Researcher: The target is an RNA-binding protein from Campylobacter, possibly just one domain of it: MIKEFLKQYAMLIAEYPEKVTIEEIQHEDNFVEIIITADKSDTGKLIGRDGRIINAIKTVISAYKSKNKTSYKVNIKALEE

The starting binder is a nanobody: QVQLQESGGGSVQPGGSLTLSCAASGYTAHIYEMGWFRQAPGKENEGVAAIRWRSGRITYADSVKGRFTISRDNAKDTVYLRMNSLKPEDTAIYYCASIDVDLEELTVNLYWGQGTQVTVSS

In silico complex, binder last:
């Protein structure tokens, strides 16, 4: 699943992988929202100038056999405190 | 939000040509990359061609190199896929996709069009 893949990816590059959490929200019209929460110092690394999350998304969708093309929103948030 | 609309699909004989277009509308300020995927019945999605919005970098699948050309209209949020020397194995639904990145809100969005059918048969 894309959620599990993105979580493992985020934990691989985060300085504080133990603080990474991920939520998945299914919306209507084949739309999924994913919220990745991480330490404030890690949020910029996750999205990155080189499109690290972008590449992860592209990898997952290239292996996909679904008849329905699912749209995604991936939001990266800093853990407060 | 971005909406994508494909057009230009149809039926052609082997060796023929078609040009697909994909118009992006809505909030297009954050487009990072647009491109084309295709899916034949029972097969996985296959990336076909993509263009990075800022740099203009283009990538192609090996199966279409030399036959397909992706381009964009600098005045519009529209990409094109010119398909030459079409083969029966190019038969698929072709989907436009965009990846949008908002670095202020730290979001990445993937949007799909509805798809346009391309059929290559004798």
């Amino acid at each position: 699943m894309i959620k599990e893949f993105l979580k493992q990816y985020a934990m691989l590059i985060a300085e504080y992988p133990e603080k990474v959490t991920i939520e998945e929200i299914q919306h209507e019209d084949n739309f999924v929202e994913i919220i990745i929460t991480a330490d404030k110092s890690d949020t910029g690394k996750l999205i990155g100038r080189d499109g690290r999350i972008i590449n992860a998304i592209k990898t997952v969708i290239s292996a996909y056999k679904s008849k329905n093309k699912t749209s995604y929103k991936v939001n990266i948030k800093a853990l407060e405190e | 939000q971005v909406q994508l609309q494909e057009s230009g699909g149809g039926s052609v004989q082997p060796g023929g040509s078609l040009t697909l277009s994909c118009a992006a509308s809505g909030y297009t300020a954050h487009i990072y990359e647009m491109g084309w995927f295709r899916q034949a019945p029972g097969k996985e999605n296959e990336g076909v061609a993509a263009i990075r919005w800022r740099s203009g970098r283009i990538t192609y699948a090996d199966s279409v190199k030399g036959r397909f050309t992706i381009s964009r209209d600098n005045a519009k949020d529209t990409v094109y896929l010119r398909m030459n020397s079409l083969k029966p194995e190019d038969t698929a639904i072709y989907y436009c996709a965009s990846i949008d990145v908002d670095l202020e809100e730290l979001t990445v969005n993937l949007y799909w069009g509805q798809g346009t059918q391309v059929t290559v048969s004798s």

How does it sit?

Modeller: The structures and outcomes here are all computed, not measured in an assay. Numbering runs sequentially along each chain, without an antibody scheme.

The binder's CDR3 lies along a target strand, with Leu106, Val108 and Leu110 forming backbone hydrogen bonds to target Ile76, Val74 and Tyr72. Their side chains, with binder Ile99 and Val101, cover a helical patch made of target Ile47, Ile54, Ile57 and Ile61. In CDR1, Glu33 forms a salt bridge with target Lys58. Framework residues Gln39, Asn45 and Trp112 hold the target loop running from Tyr64 to Thr70.

Researcher: The first trial substitutes the binder's Leu106Phe, in CDR3. What happens?

Modeller: It is a much poorer predicted binder. The leucine rests against target Ile47 and Ile76, whereas the variant has no reliable placement. A rigid ring may be too bulky here.

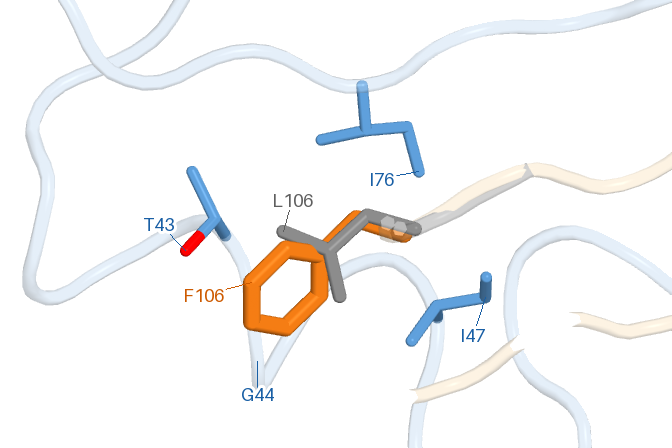
Leu106Phe near target Thr43, Ile47 and Ile76, with the old side chain gray, the new one orange and target residues blue. The close-ups each come from a single predicted structure, whose polar contacts are dashed; only those that persist from model to model count as bonds in the text.

Researcher: What about Tyr111His, further along CDR3?

Modeller: The modelled interface holds level. Either ring only grazes target Ser71, so little seems to depend on it.

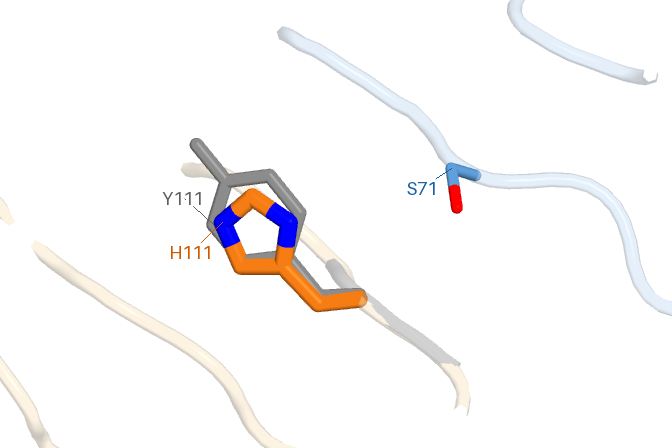
Tyr111His beside target Ser71.

Researcher: And Glu33Tyr, in CDR1?

Modeller: The modelled interface deteriorates sharply, and no dependable pose emerges. Tyrosine is larger and cannot replace the salt bridge to target Lys58, which suggests that the charge pair helps anchor the binder.

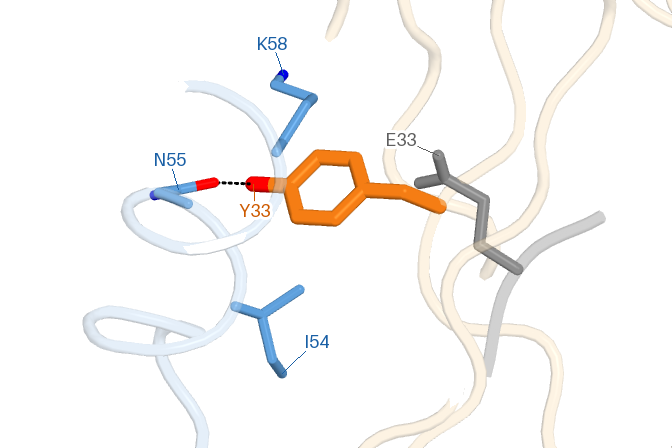
Glu33Tyr with target Ile54, Asn55 and Lys58.

Researcher: How does Arg54Glu, in CDR2, fare?

Modeller: It is a better predicted binder and becomes the incumbent. Neither side chain touches the target consistently, so direct contacts don't explain this. Elsewhere, binder Tyr32 gains a hydrogen bond to the backbone of target Arg49, and binder Leu103 settles against that arginine. Swapping positive charge for negative may suit this basic target surface.

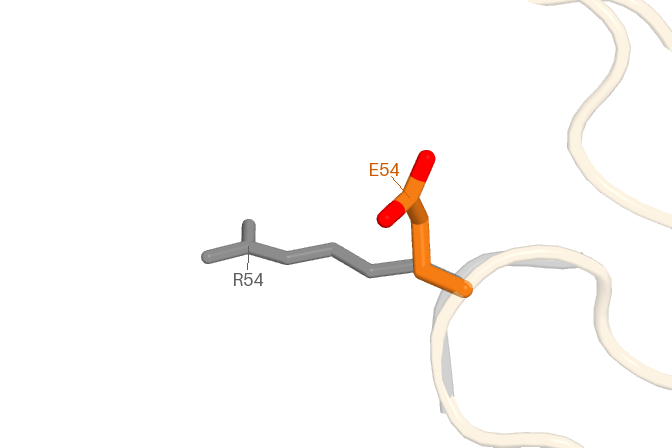
Arg54Glu, with no target residue near enough to draw.

Researcher: On that design, what does Leu103Glu do in CDR3?

Modeller: Predicted binding is essentially unchanged. Leucine lies against target Ile47 and Arg49, while glutamate only brushes Gly48 and Arg49 and forms no salt bridge. The leucine's packing appears dispensable.

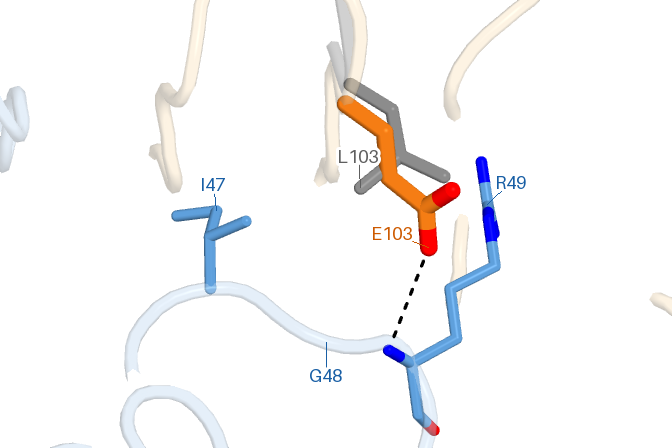
Leu103Glu with target Ile47, Gly48 and Arg49.

Researcher: What about Leu106Lys?

Modeller: It comes out even in the prediction, so the incumbent stays. Lysine keeps the backbone bonds and the contact with target Ile76, and trades target Ile47 for Thr43. Its flexible hydrocarbon stem can probably stand in for leucine.

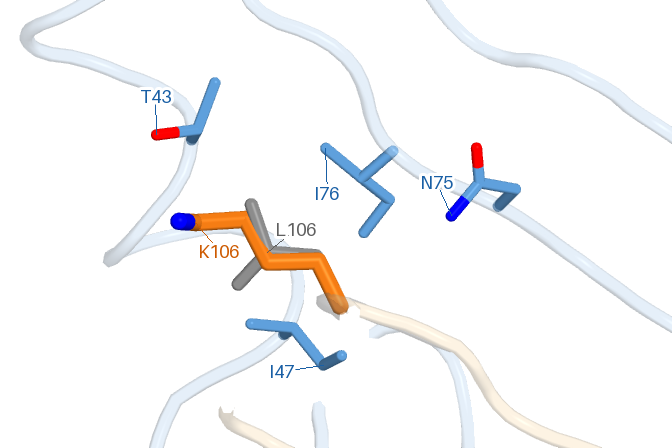
Leu106Lys with target Thr43, Ile47, Asn75 and Ile76.

Researcher: And Asn109Glu, also in CDR3?

Modeller: The modelled interface is about the same. Both residues lie against target Lys73, and no salt bridge appears. An opposite charge nearby is no guarantee of a gain.

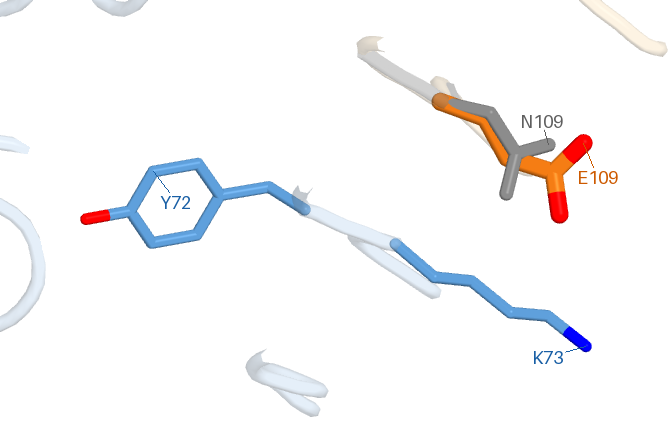
Asn109Glu with target Tyr72 and Lys73.

Researcher: What follows from Tyr32Phe, in CDR1?

Modeller: There is no appreciable predicted change. Removing the hydroxyl costs the hydrogen bond to the backbone of target Arg49, but the ring still meets target Ile54. That bond seems optional.

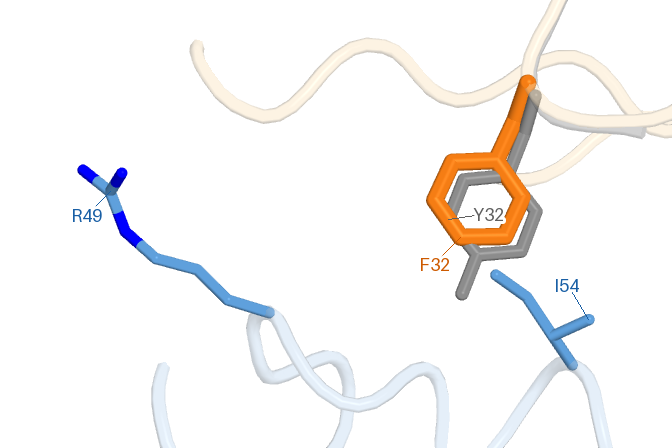
Tyr32Phe with target Arg49 and Ile54.

Researcher: How about Leu110Lys, in CDR3?

Modeller: That makes a far poorer predicted binder. Leucine nestles among target Ile57, Ile61 and Tyr72, and the lysine variant finds no convincing pose. Burying a charge in that nonpolar pocket is probably costly.

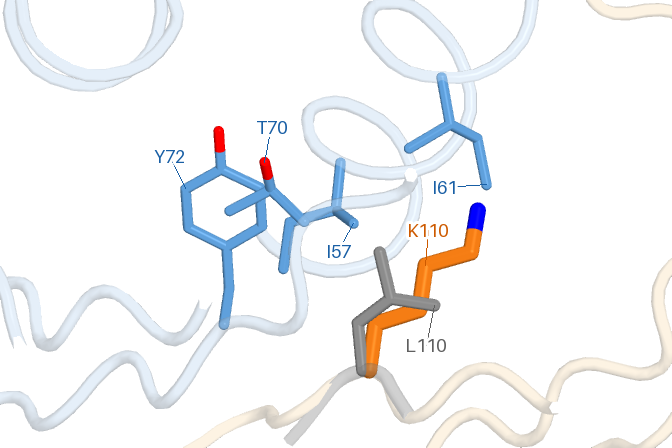
Leu110Lys, laid onto the earlier design's pose, with target Ile57, Ile61, Thr70 and Tyr72.

Researcher: What if Tyr32Arg, Leu106Ile, Asn109Leu and Leu110Ile come together?

Modeller: The modelled interface deteriorates severely, leaving the binder's placement uncertain. The set removes the ring that meets target Ile54, changes the neighbour of target Lys73, and reshapes both leucines that pair with the target strand. No single substitution can be blamed.

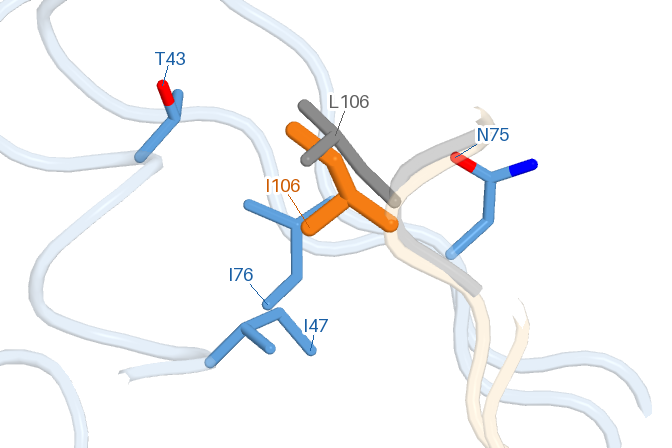
Leu106Ile with target Thr43, Ile47, Asn75 and Ile76.

Researcher: And Leu106Val alone?

Modeller: It is a poorer predicted binder. Valine keeps the backbone bonds and still touches target Ile47 and Ile76, but other binder residues lose contacts with target Arg49 and Lys65. Taken with phenylalanine and lysine, this suggests that the position prefers a flexible chain with some reach over a short branched one or a ring.

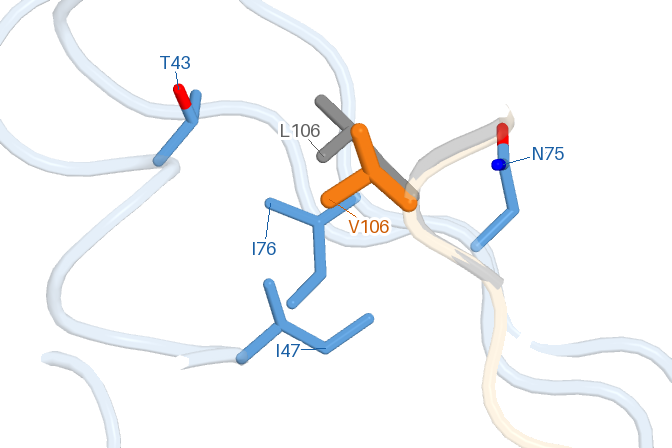
Leu106Val with target Thr43, Ile47, Asn75 and Ile76.

Researcher: What does Val101Arg do, in CDR3?

Modeller: The modelled interface improves, and this becomes the incumbent. Valine touches only target Ile54. Arginine keeps that contact, adds target Ile47, and hydrogen-bonds to the backbone of target Ile47 and Gly48. Its long stem can cover nonpolar surface while its tip donates bonds to carbonyl oxygens, which plausibly explains the gain.

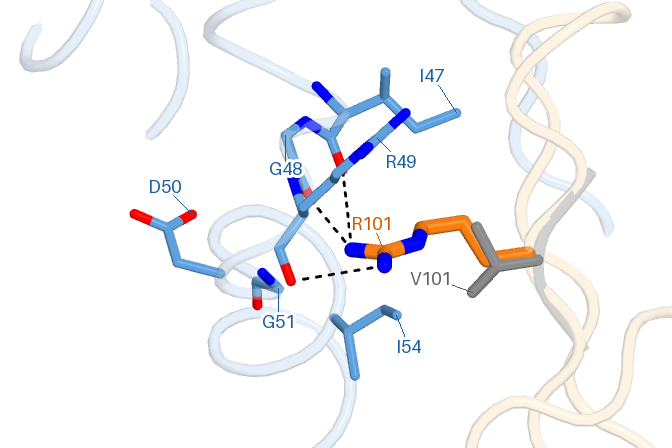
Val101Arg with target Ile47, Gly48, Arg49 and Ile54.

Researcher: Then Arg101Asp?

Modeller: The result is a poorer predicted binder. Aspartate still meets target Ile54 but loses target Ile47 and the backbone hydrogen bonds. It is short, and a carboxylate cannot donate to carbonyls.

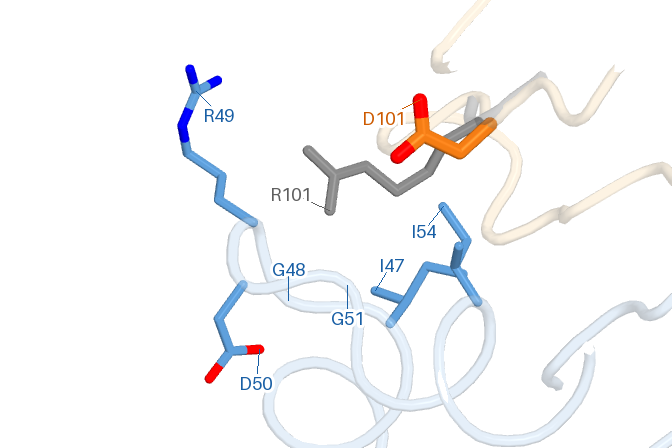
Arg101Asp with target Ile47, Gly48, Arg49 and Ile54.

Researcher: How do Leu106Lys, Asn109Thr, Leu110Phe and Tyr111Arg fare together?

Modeller: They give a better predicted binder, and all four carry forward in the incumbent. Binder Phe110 covers target Ile57 and Ile61, where leucine was touching Ile61 and Tyr72. Binder Lys106 lies against target Thr43 and Ile47, and both positions keep their backbone pairing. Binder Thr109 stays against target Lys73, while Arg111 only skims target Phe31 and Ser71.

The framework also gains hydrogen bonds to target Lys69 and Ser71, and binder Arg101 now bonds to the backbone of target Gly48 and Arg49. Fuller packing by the phenylalanine may help, but no trial isolates it. Leu106Lys alone was neutral on an earlier design.

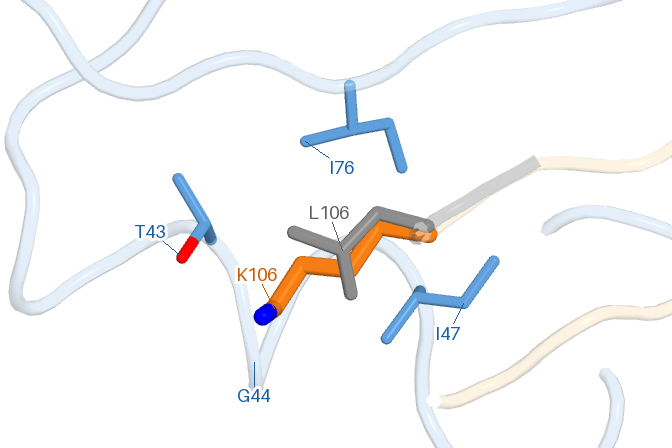
Leu106Lys with target Thr43, Gly44, Ile47 and Ile76.

Researcher: What about Glu105Asp, in CDR3?

Modeller: The modelled interface deteriorates greatly. Glutamate hardly touches target Ile76, and aspartate actually gains a salt bridge with target Lys73. However, hydrogen bonds from binder Gln39, Asn45 and Arg101 to target Ser66, Lys69 and Arg49 disappear. The new pairing may pull the binder out of position, though that is uncertain.

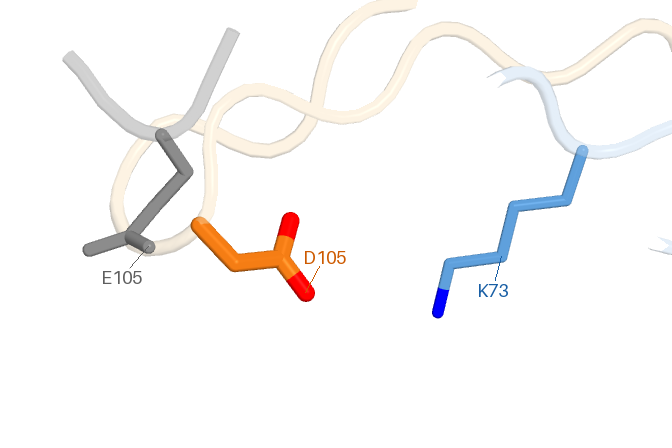
Glu105Asp with target Lys73.

Researcher: And Arg101Asn?

Modeller: It is a poorer predicted binder. Asparagine retains target Ile54 but loses the packing against target Arg49 and the bonds to the loop backbone. It can donate hydrogen bonds, so reach or positive charge is probably what it lacks.

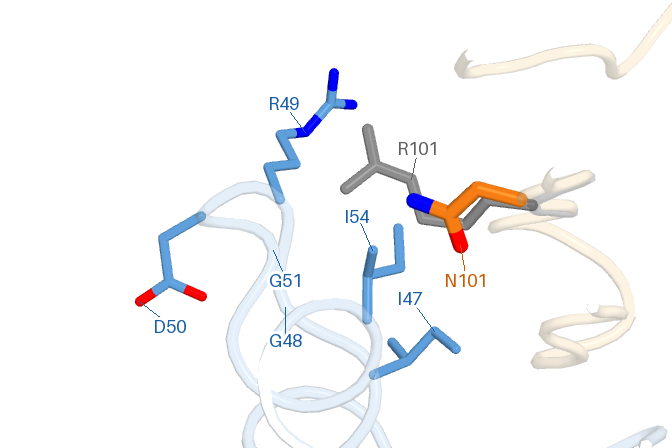
Arg101Asn with target Gly48, Arg49 and Ile54.

Researcher: What does Arg101Val do in this setting?

Modeller: The modelled interface deteriorates. Valine gives up arginine's loop contacts and scarcely reaches target Ile54. Binder Tyr32 and Glu54 pick up a hydrogen bond and a salt bridge with target Arg49, apparently without making up the loss.

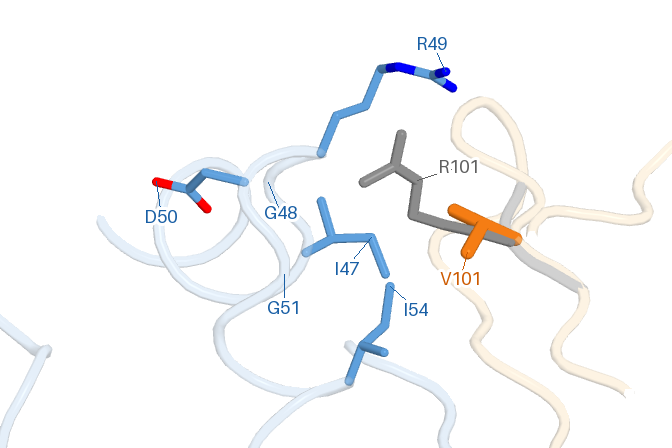
Arg101Val with target Gly48, Arg49 and Ile54.

Researcher: How about Ile99Asp, Val108Leu, Phe110Met and Arg111Thr together, all in CDR3?

Modeller: That is a much poorer predicted binder. Binder Asp99 gains a salt bridge with target Lys58 but loses isoleucine's contact with target Ile54. Binder Leu108 trades target Ile57 for Ile47, Met110 leaves target Ile57 and Ile61 for Lys58, and Thr111 just grazes target Ser71. The strand pairing survives, but binder Gln39 loses its bonds to the backbone of target Lys65 and Ser66. Uncovering the isoleucine patch is a likely cause, although the substitutions can't be separated.

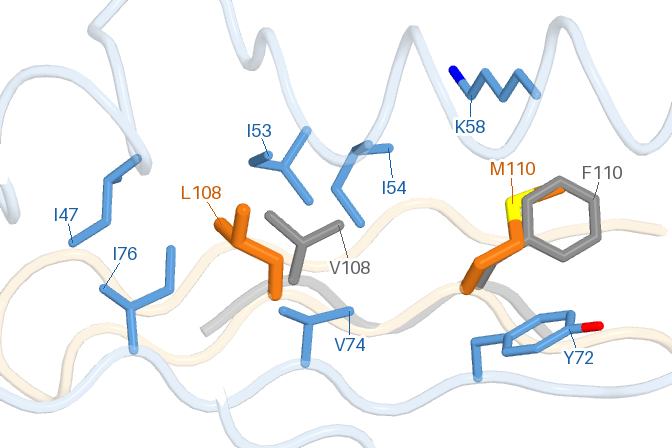
Val108Leu and Phe110Met with target Ile47, Ile54, Lys58, Tyr72 and Val74.

Researcher: And Arg111Val by itself?

Modeller: Predicted binding stays level, and the incumbent stands. Arginine skims target Phe31 and Ser71, and valine only Ser71. As with histidine earlier, the side chain here seems to matter little.

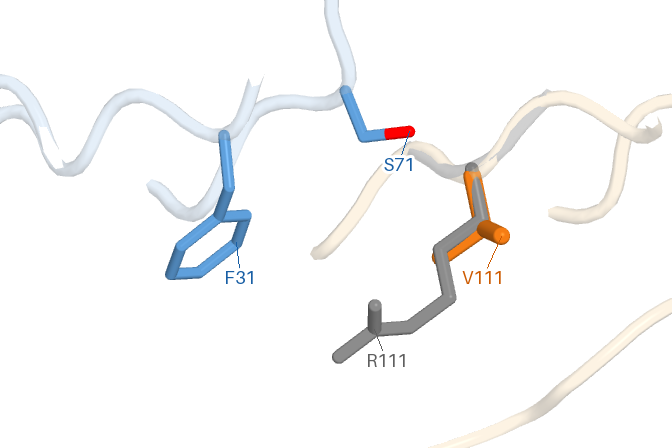
Arg111Val with target Phe31 and Ser71.

Researcher: Which design is best overall?

Modeller: The one carrying Arg54Glu, Val101Arg, Leu106Lys, Asn109Thr, Leu110Phe and Tyr111Arg. It is a far better predicted binder than the starting design, with a confidently modelled interface.

Its sequence is: QVQLQESGGGSVQPGGSLTLSCAASGYTAHIYEMGWFRQAPGKENEGVAAIRWESGRITYADSVKGRFTISRDNAKDTVYLRMNSLKPEDTAIYYCASIDRDLEEKTVTFRWGQGTQVTVSS

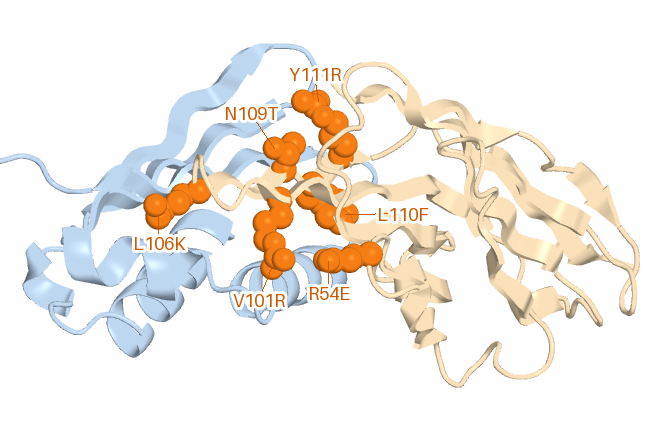
The whole final complex, with the target pale blue, the binder pale orange and side chains that differ from the start as orange spheres.

Researcher: So what does this target want from a binder?

Modeller: The predictions favor a CDR3 that pairs with the target strand through binder positions 106, 108 and 110 and covers the neighbouring isoleucines. That means nonpolar side chains, such as Ile99, Val108 and leucine or phenylalanine at 110, although 99 and 108 were only changed within a group. Position 106 takes leucine or lysine.

Around that core, they favor arginine at binder position 101 to reach the backbone of target Gly48 and Arg49, Glu33 opposite target Lys58, and glutamate over arginine at binder position 54. The framework keeps its hold on the target's Tyr64 to Thr70 loop. Binder positions 103, 109 and 111 tolerate the single substitutions tried, as does 32 with its ring retained.

They disfavor lysine at binder position 110, phenylalanine or valine at 106, short side chains at 101, tyrosine at 33 and aspartate at 105. A new salt bridge is no reason to expect stronger binding if it comes at the cost of nonpolar packing or the hydrogen bonds to the target's loops.